Tuning an antibody against a bacterial acylphosphatase

The starting design is an antibody Fv that sits across the strands and neighbouring loops of its target, a bacterial acylphosphatase.

Starting design: VH: QITLKESGPTLVKPTQTLTLTCTVSGFSLTSYNVHWIRQPPGKALEWLGVIAFNDKTKYNAAFMSRLTITKDNSKNQVVLTMNNMDPVDTATYYCARSSIPGELIDYWGQGTLVTVSS VL: DIQMTQSPSSLSASVGDRVTITCKASQDIDDELAWYQQKPGKAPKLLIYDGLIRFTGVPDRFSGSGYGTDFTFTISSLQPEDIATYFCQQYYNPSSTFGQGTKLEIK

Target: MRSSKIRVHAVYRGRIQGVGFRFTAQRYANEIGVTGYVKNLWSGQVEIVAEGEREKVETFLEKIKNGLLSRYIDDVETHYSEYTGAFRDFHVRF

Co-folded model of the target and the binder:
């Protein structure tokens, strides 16, 4: 059986800028094996786009939700879509 | 169903202050950002400003001296105030919501034409 | 400000034709570009975001491509209900800017 690849777009709210959120998310993505990016937004939100096999993308999101970053997150908005293959790594976007 | 609707005067005299209200439904103003955008007749859309879920505002530098955006989360209302109106400010005014992907606008109001004439 | 240059400004095509519209950004905006459809007297509707992702409920004849500065919107087989004005929006920064629009008509 082949696992399906997916794309997720997640926007985080909370006290999440200036606490190493972006670099921690990048480390998690590299460990788990998802591609995409993380970006600080002007409003104080943080945007993540992640692509990969569904199981890996879900593991990545779960690690952000329940790991070291969890105390900084007040809410998250999540949108799933079709895999694009547009990324070859997971990087910090400015 | 997600909706935004602009209301306010359709005719304003030069130098007067324009006040437009955007009434939203189907989402919370504590979760989404709302933008004001206008389109002068025959011209491109112009972004005016945004009010974020946490009440932060950002304005287009060309208009910031005369723009104020406020909101009342409990009334589901976002209010644009624009001072010192001029005939060149004649336009259709829209409010719109930022989507989950950050600053992407996913839902627009139908717009209201505001004419500024002497 | 990031300037968006959209072309053409108007376009006539026949039902079944492939239609292509372009937007060019004055600087690199990665993939942070959306395409909208607007019919007269109606609210704009989101069709494509992040350069190539179809919004919910959008027919697959609508597609987008591009990265960086040059972006393309395509209708693979024009339908009568596709008569509208189409425009792009960059959201790379909160001071969003828009293409001038392309008025699409059926011959």
């Amino acid at each position: 059986m082949r696992s399906s690849k997916i794309r997720v777009h997640a926007v985080y709210r909370g006290r999440i800028q200036g606490v190493g959120f972006r670099f921690t998310a990048q480390r998690y993505a590299n460990e788990i094996g998802v591609t995409g990016y993380v970006k600080n937004l002007w409003s104080g939100q943080v945007e993540i786009v992640a692509e990969g096999e569904r199981e890996k993308v879900e593991t990545f999101l779960e690690k952000i939700k329940n790991g070291l970053l969890s105390r900084y997150i007040d809410d998250v908005e999540t949108h799933y879509s079709e895999y694009t293959g547009a990324f070859r790594d997971f990087h910090v976007r400015f | 169903q997600i909706t935004l609707k602009e209301s306010g005067p359709t005719l304003v005299k030069p130098t007067q202050t324009l006040t437009l209200t955007c009434t939203v439904s189907g989402f919370s103003l504590t979760s989404y950002n709302v933008h004001w955008i206008r389109q002068p007749p025959g011209k491109a859309l112009e972004w005016l400003g945004v009010i974020a879920f946490n009440d932060k505002t950002k304005y287009n530098a060309a208009f910031m001296s005369r723009l104020t955006i406020t909101k009342d989360n409990s009334k589901n209302q976002v209010v644009l105030t624009m001072n010192n109106m001029d005939p060149v400010d004649t336009a259709t005014y829209y409010c719109a919501r930022s989507s989950i992907p950050g600053e992407l606008i996913d839902y627009w109001g139908q717009g209201t034409l505001v004419t500024v004439s002497s | 400000d990031i300037q968006m240059t959209q072309s053409p400004s108007s376009l006539s095509a026949s039902v079944g034709d492939r239609v292509t519209i372009t937007c060019k950004a004055s600087q690199d905006i990665d993939d942070e570009l959306a395409w909208y459809q607007q019919k007269p007297g109606k609210a704009p509707k989101l069709l494509i975001y992040d350069g190539l992702i179809r919004f919910t409920g959008v027919p697959d004849r609508f597609s987008g491509s591009g990265y960086g500065t040059d972006f393309t919107f395509t209708i693979s087989s024009l339908q009568p209900e596709d008569i509208a004005t189409y425009f792009c929006q960059q959201y790379y920064n909160p001071s969003s800017t828009f293409g001038q629009g392309t008025k699409l008509e059926i011959k």

Every structure and binding outcome here is computed, and none is measured. Binder residues carry HC (heavy chain) or LC (light chain), unmarked residues belong to the target, and numbering is sequential along each chain.

The target's W42 nestles among HC V50, HC A52, HC K56, HC K58, HC E103 and LC P94. Acidic light-chain residues form salt bridges with R7, K39 and R93, while CDR-H3 rests on H9 and H79. Each variant builds on the working design, the best so far.

1. Q: What does HC P101L + LC I53E do? A: It is predicted to impair binding severely and is dropped. HC P101 lay against H9 and LC I53 against R7. The variant cannot be placed reliably on the target, so no new contacts reveal which substitution is responsible.

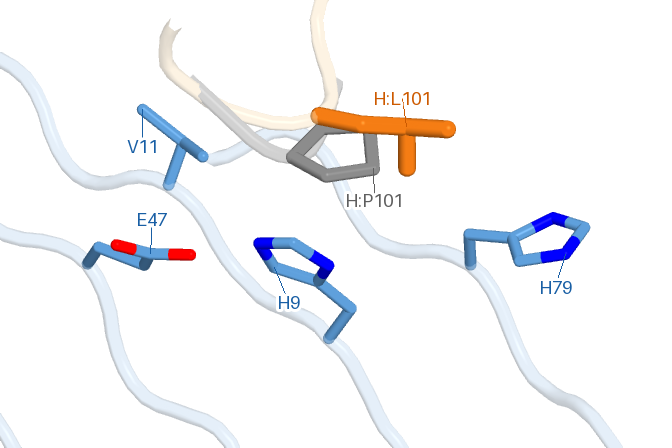
HC P101L near H9, V11, E47 and H79, with the old side chain gray, the new one orange and target residues blue. Here and below, any dashes link polar atoms that lie close in one sampled model; the text goes by what most predictions agree on, which may be fewer bonds.

2. Q: How does HC F53W + HC P101R + LC N93S fare? A: It is a better predicted binder and becomes the working design. HC W53 keeps the phenylalanine's packing against R13 and Q45 and adds a hydrogen bond to S43. HC R101 still touches H9 and gains a hydrogen bond to Y37 and a salt bridge with E47, perhaps offsetting its closeness to the positive R7 and R93. LC position 93 makes no lasting contact either way.

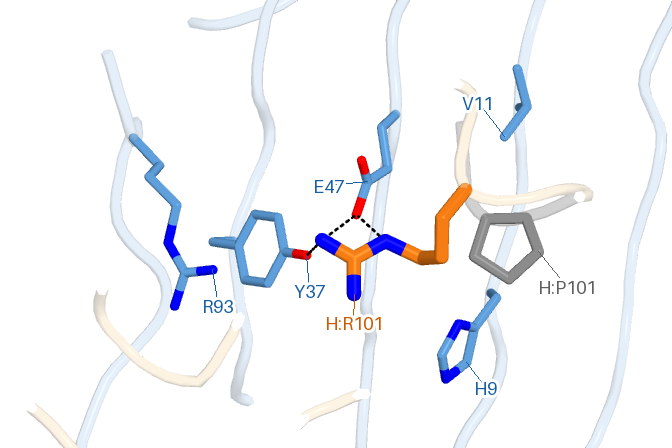
HC P101R beside H9, Y37, E47 and R93.

3. Q: What about HC A52T + LC D50Q + LC L52T? A: Predicted binding is about unchanged, and the working design stays. HC T52 touches S43 as well as W42, LC Q50 trades a salt bridge with R7 for hydrogen bonds to R7 and Y37, and LC T52 lets go of T84. The pose shifts, and gains and losses may cancel.

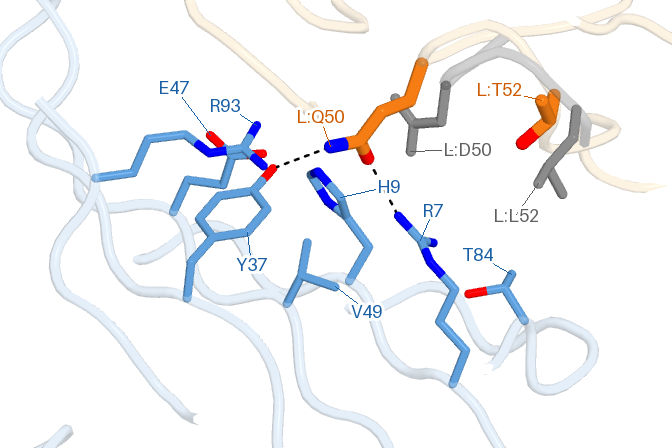
LC D50Q + LC L52T near R7, Y37 and T84.

4. Q: What follows from HC S31Y + HC A52L? A: This is a far poorer predicted binder and is discarded. HC S31 only grazed R13, while HC A52 lay against W42. No dependable pose emerges, so crowding by the larger side chains is only a guess.

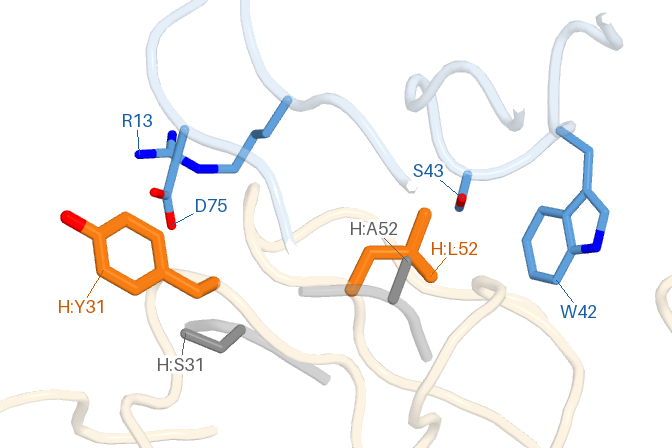
HC S31Y + HC A52L near R13, W42 and S43.

5. Q: How does HC A52P + HC E103M + LC D50I compare? A: It is predicted to impair binding greatly and is set aside. Its placement is uncertain, but methionine is unlikely to reproduce the hydrogen bond from HC E103 to W42, and isoleucine cannot replace the salt bridge from LC D50 to R7. Proline might also distort CDR-H2 beside W42.

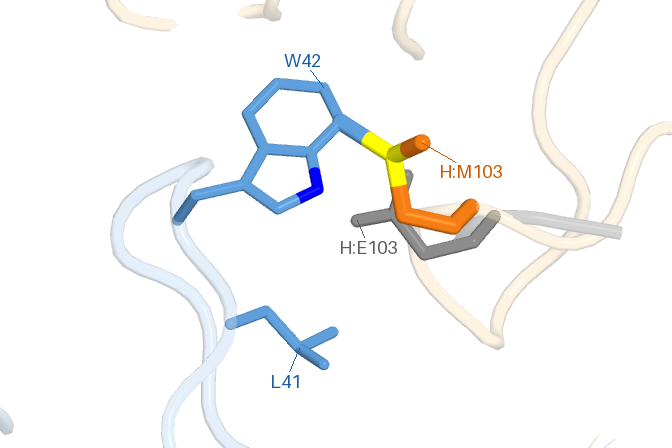
HC E103M beside L41 and W42.

6. Q: What happens with HC K56N + HC G102M? A: The result is a much poorer predicted binder, and neither substitution is kept. HC K56 lay along W42 and S43, and HC G102 brushed L41. Asparagine may be too short or methionine too bulky, though there is no trustworthy pose to check.

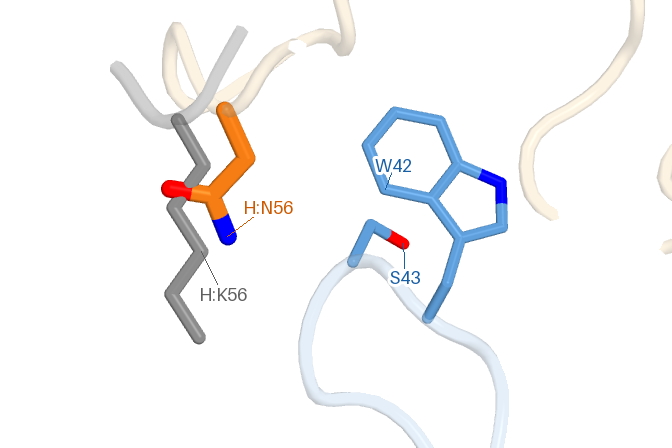
HC K56N beside W42 and S43.

7. Q: And HC A52H + HC K56D + HC E103Y? A: This set is predicted to impair binding sharply and is dropped. All three original residues contacted W42. Changing their size and charge together plausibly disrupts its pocket, although the new arrangement is unresolved.

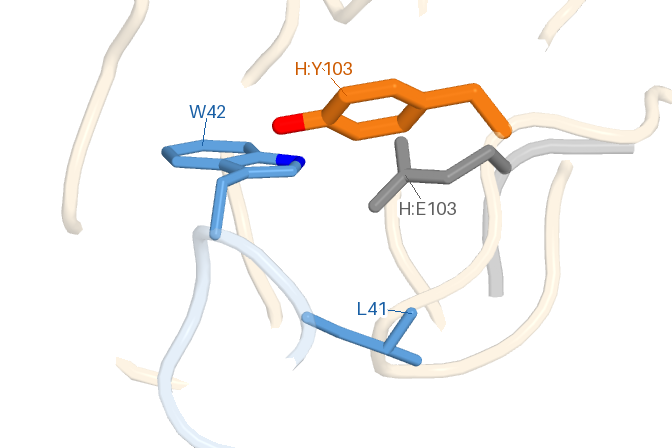
HC E103Y near L41 and W42, with the variant laid onto the earlier design's pose.

8. Q: What does HC N54F + HC R101S bring? A: It is a far poorer predicted binder, so the working design stands. HC N54 hydrogen-bonded to the S43 backbone, and HC R101 reached H9, Y37 and E47. Phenylalanine lacks the polar group and serine the reach, which may explain why no convincing pose appears.

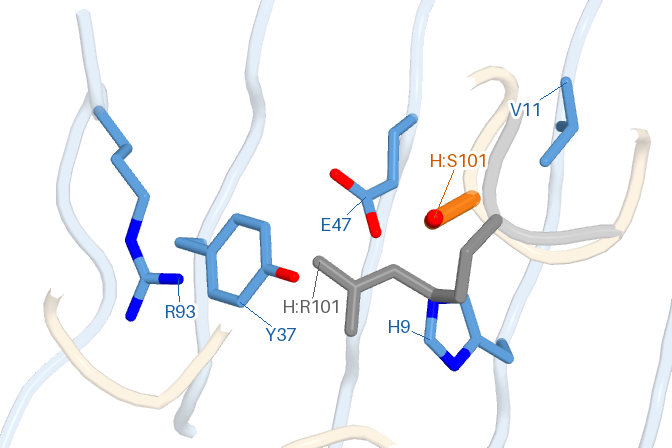
HC R101S near H9, Y37, E47 and R93.

9. Q: How does LC D30Q + LC D31K + LC P94L turn out? A: It is predicted to impair binding heavily and is discarded. Both aspartates paired with R93, LC D31 also with R7, and LC P94 touched W42. The new pose is uncertain, but a lysine facing two arginines could be repelled.

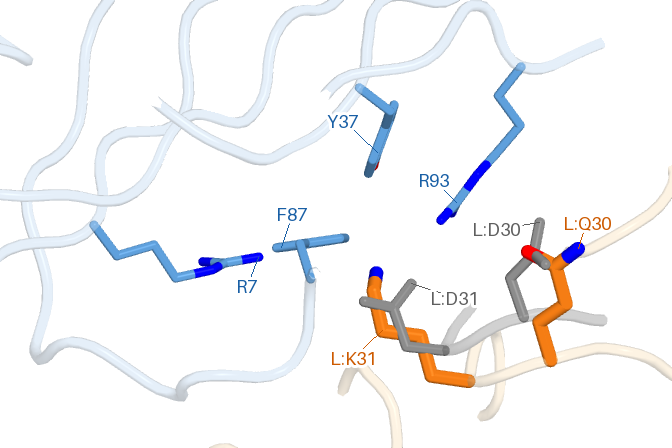
LC D30Q + LC D31K near R7, Y37, F87 and R93.

10. Q: What is the effect of LC D30Y + LC I53L + LC Y92D? A: It is predicted to improve binding, and all three carry forward. LC Y30 gives up a salt bridge with R93 but still leans on it, and LC L53 maintains contact with R7. LC D92 keeps a backbone hydrogen bond to K39 and adds a salt bridge there. Their individual contributions cannot be separated.

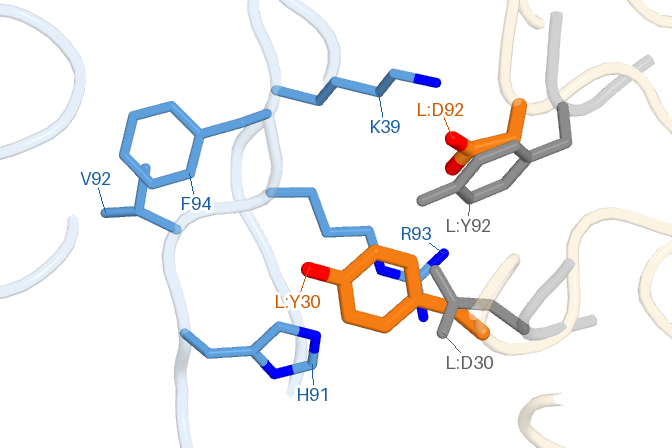
LC D30Y + LC Y92D near K39, R93 and F94.

11. Q: What comes of HC S31L + HC T57M? A: Predicted binding stays about level, and neither is adopted. HC position 31 bonds to R13 through its backbone, which leucine preserves, and HC position 57 only skims W42 before and after.

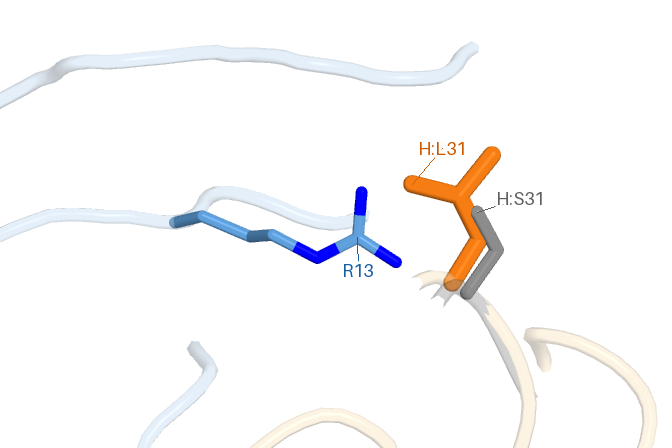
HC S31L beside R13.

12. Q: How about HC V50W + HC N54M + HC R101H? A: It is a much poorer predicted binder and is set aside. The original residues engaged W42, the S43 backbone and H9, respectively. With no reliable pose, crowding at W42 and lost hydrogen bonds remain possibilities only.

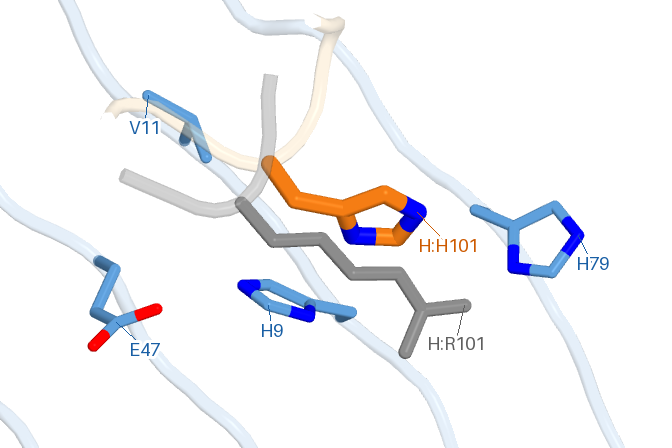
HC R101H near H9, V11, E47 and H79.

13. Q: Where does HC K58L + LC D92Y lead? A: It is a better predicted binder and becomes the working design. HC L58 meets W42 as lysine did, but without a charge. The restored LC Y92 loses the K39 salt bridge, keeps the backbone bond, settles against R93 and F94, and hydrogen-bonds to the F94 backbone. Either substitution could drive the gain, and the aspartate need not have helped in variant 10.

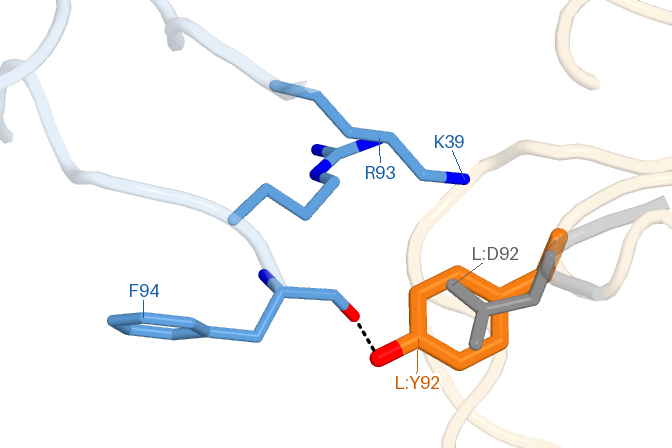
LC D92Y beside K39, R93 and F94.

14. Q: What does HC Y32R + HC I100P do? A: The pair is predicted to improve binding and is kept. HC Y32 had no persistent contact, whereas arginine reaches from CDR-H1 to form a salt bridge with E77. HC P100 rests on E77 as isoleucine did and may stiffen CDR-H3, so either could contribute.

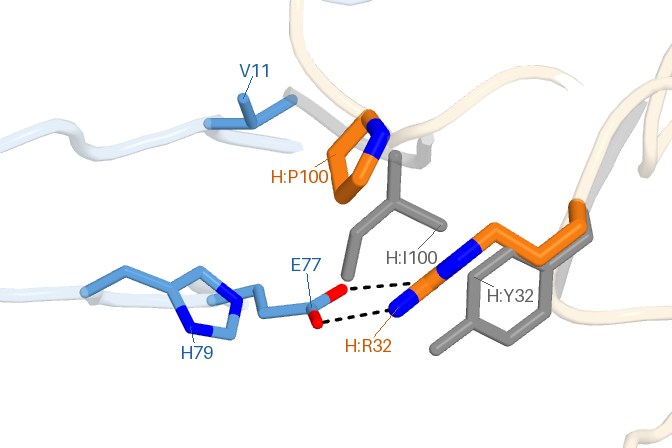
HC Y32R + HC I100P near V11, E77 and H79.

15. Q: How does HC S31G + LC L53D fare? A: It is a poorer predicted binder and is dropped. HC G31 loses the backbone hydrogen bond to R13, perhaps through added flexibility. LC L53 fitted against R7, E82 and T84, whereas aspartate merely brushes R7 and T84 and forms no salt bridge.

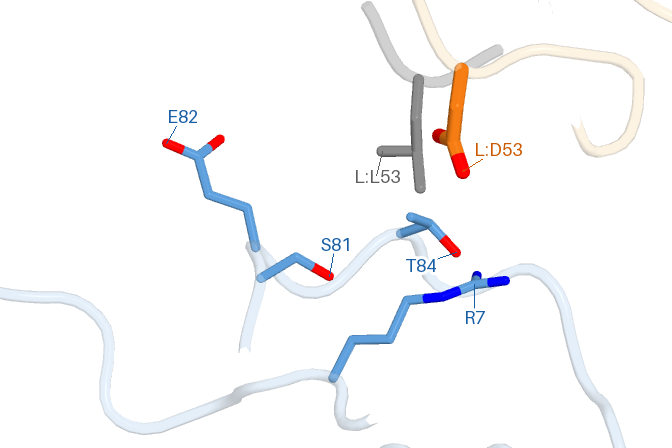
LC L53D near R7, E82 and T84.

16. Q: What happens with LC D50S + LC L53Y + LC Y92E? A: It is predicted to impair binding greatly and is discarded. LC S50 loses the salt bridge with R7, and LC E92 retains only the backbone bond to K39. LC Y53 touches R7 and T84 and adds hydrogen bonds to R7 and the E82 backbone, apparently without making up the difference.

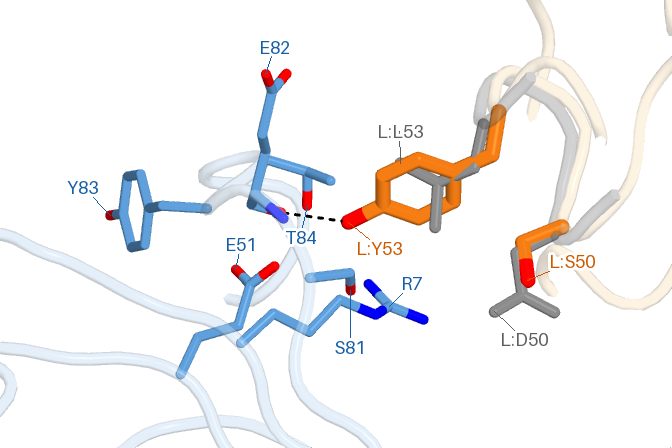
LC D50S + LC L53Y near R7, E82 and T84.

The best design overall is variant 14, a far better predicted binder than the start, with a confidently modelled interface. It carries HC Y32R + HC F53W + HC K58L + HC I100P + HC P101R + LC D30Y + LC I53L + LC N93S.

Final design: VH: QITLKESGPTLVKPTQTLTLTCTVSGFSLTSRNVHWIRQPPGKALEWLGVIAWNDKTLYNAAFMSRLTITKDNSKNQVVLTMNNMDPVDTATYYCARSSPRGELIDYWGQGTLVTVSS VL: DIQMTQSPSSLSASVGDRVTITCKASQDIYDELAWYQQKPGKAPKLLIYDGLLRFTGVPDRFSGSGYGTDFTFTISSLQPEDIATYFCQQYYSPSSTFGQGTKLEIK

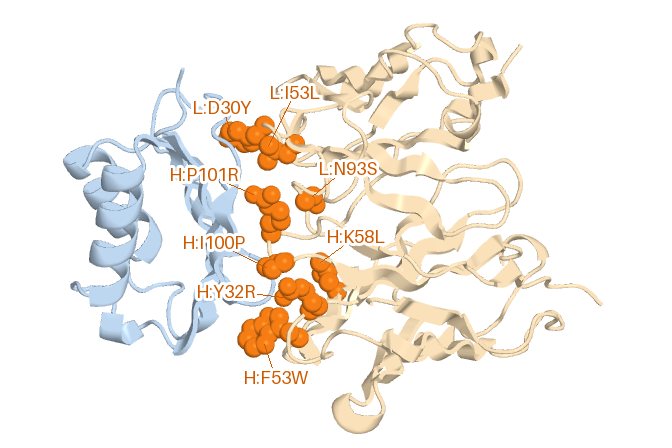
The final complex, with the target pale blue, the binder pale orange and side chains that differ from the start as orange spheres.

The predictions favor a snug pocket for W42: compact HC V50 and HC A52, packing from HC K56, HC L58 and LC P94, and a hydrogen bond from HC E103. Beside it, they favor hydrogen bonds to S43 from HC W53 and HC N54, and to R13 from the CDR-H1 backbone. On the strands, HC R32 pairs with E77, HC P100 rests alongside, and HC R101 lies on H9, although its earlier E47 salt bridge does not persist.

Around R7, K39 and R93, the predictions favor acids at LC positions 31, 32 and 50, mixed with packing from LC Y30, LC L53 and LC Y92. They disfavor sets that add bulk around W42, replace HC N54 or HC R101, reverse the charge at LC position 31, or put an acid at LC position 53. Because the substitutions come in groups, each single-position preference remains an inference.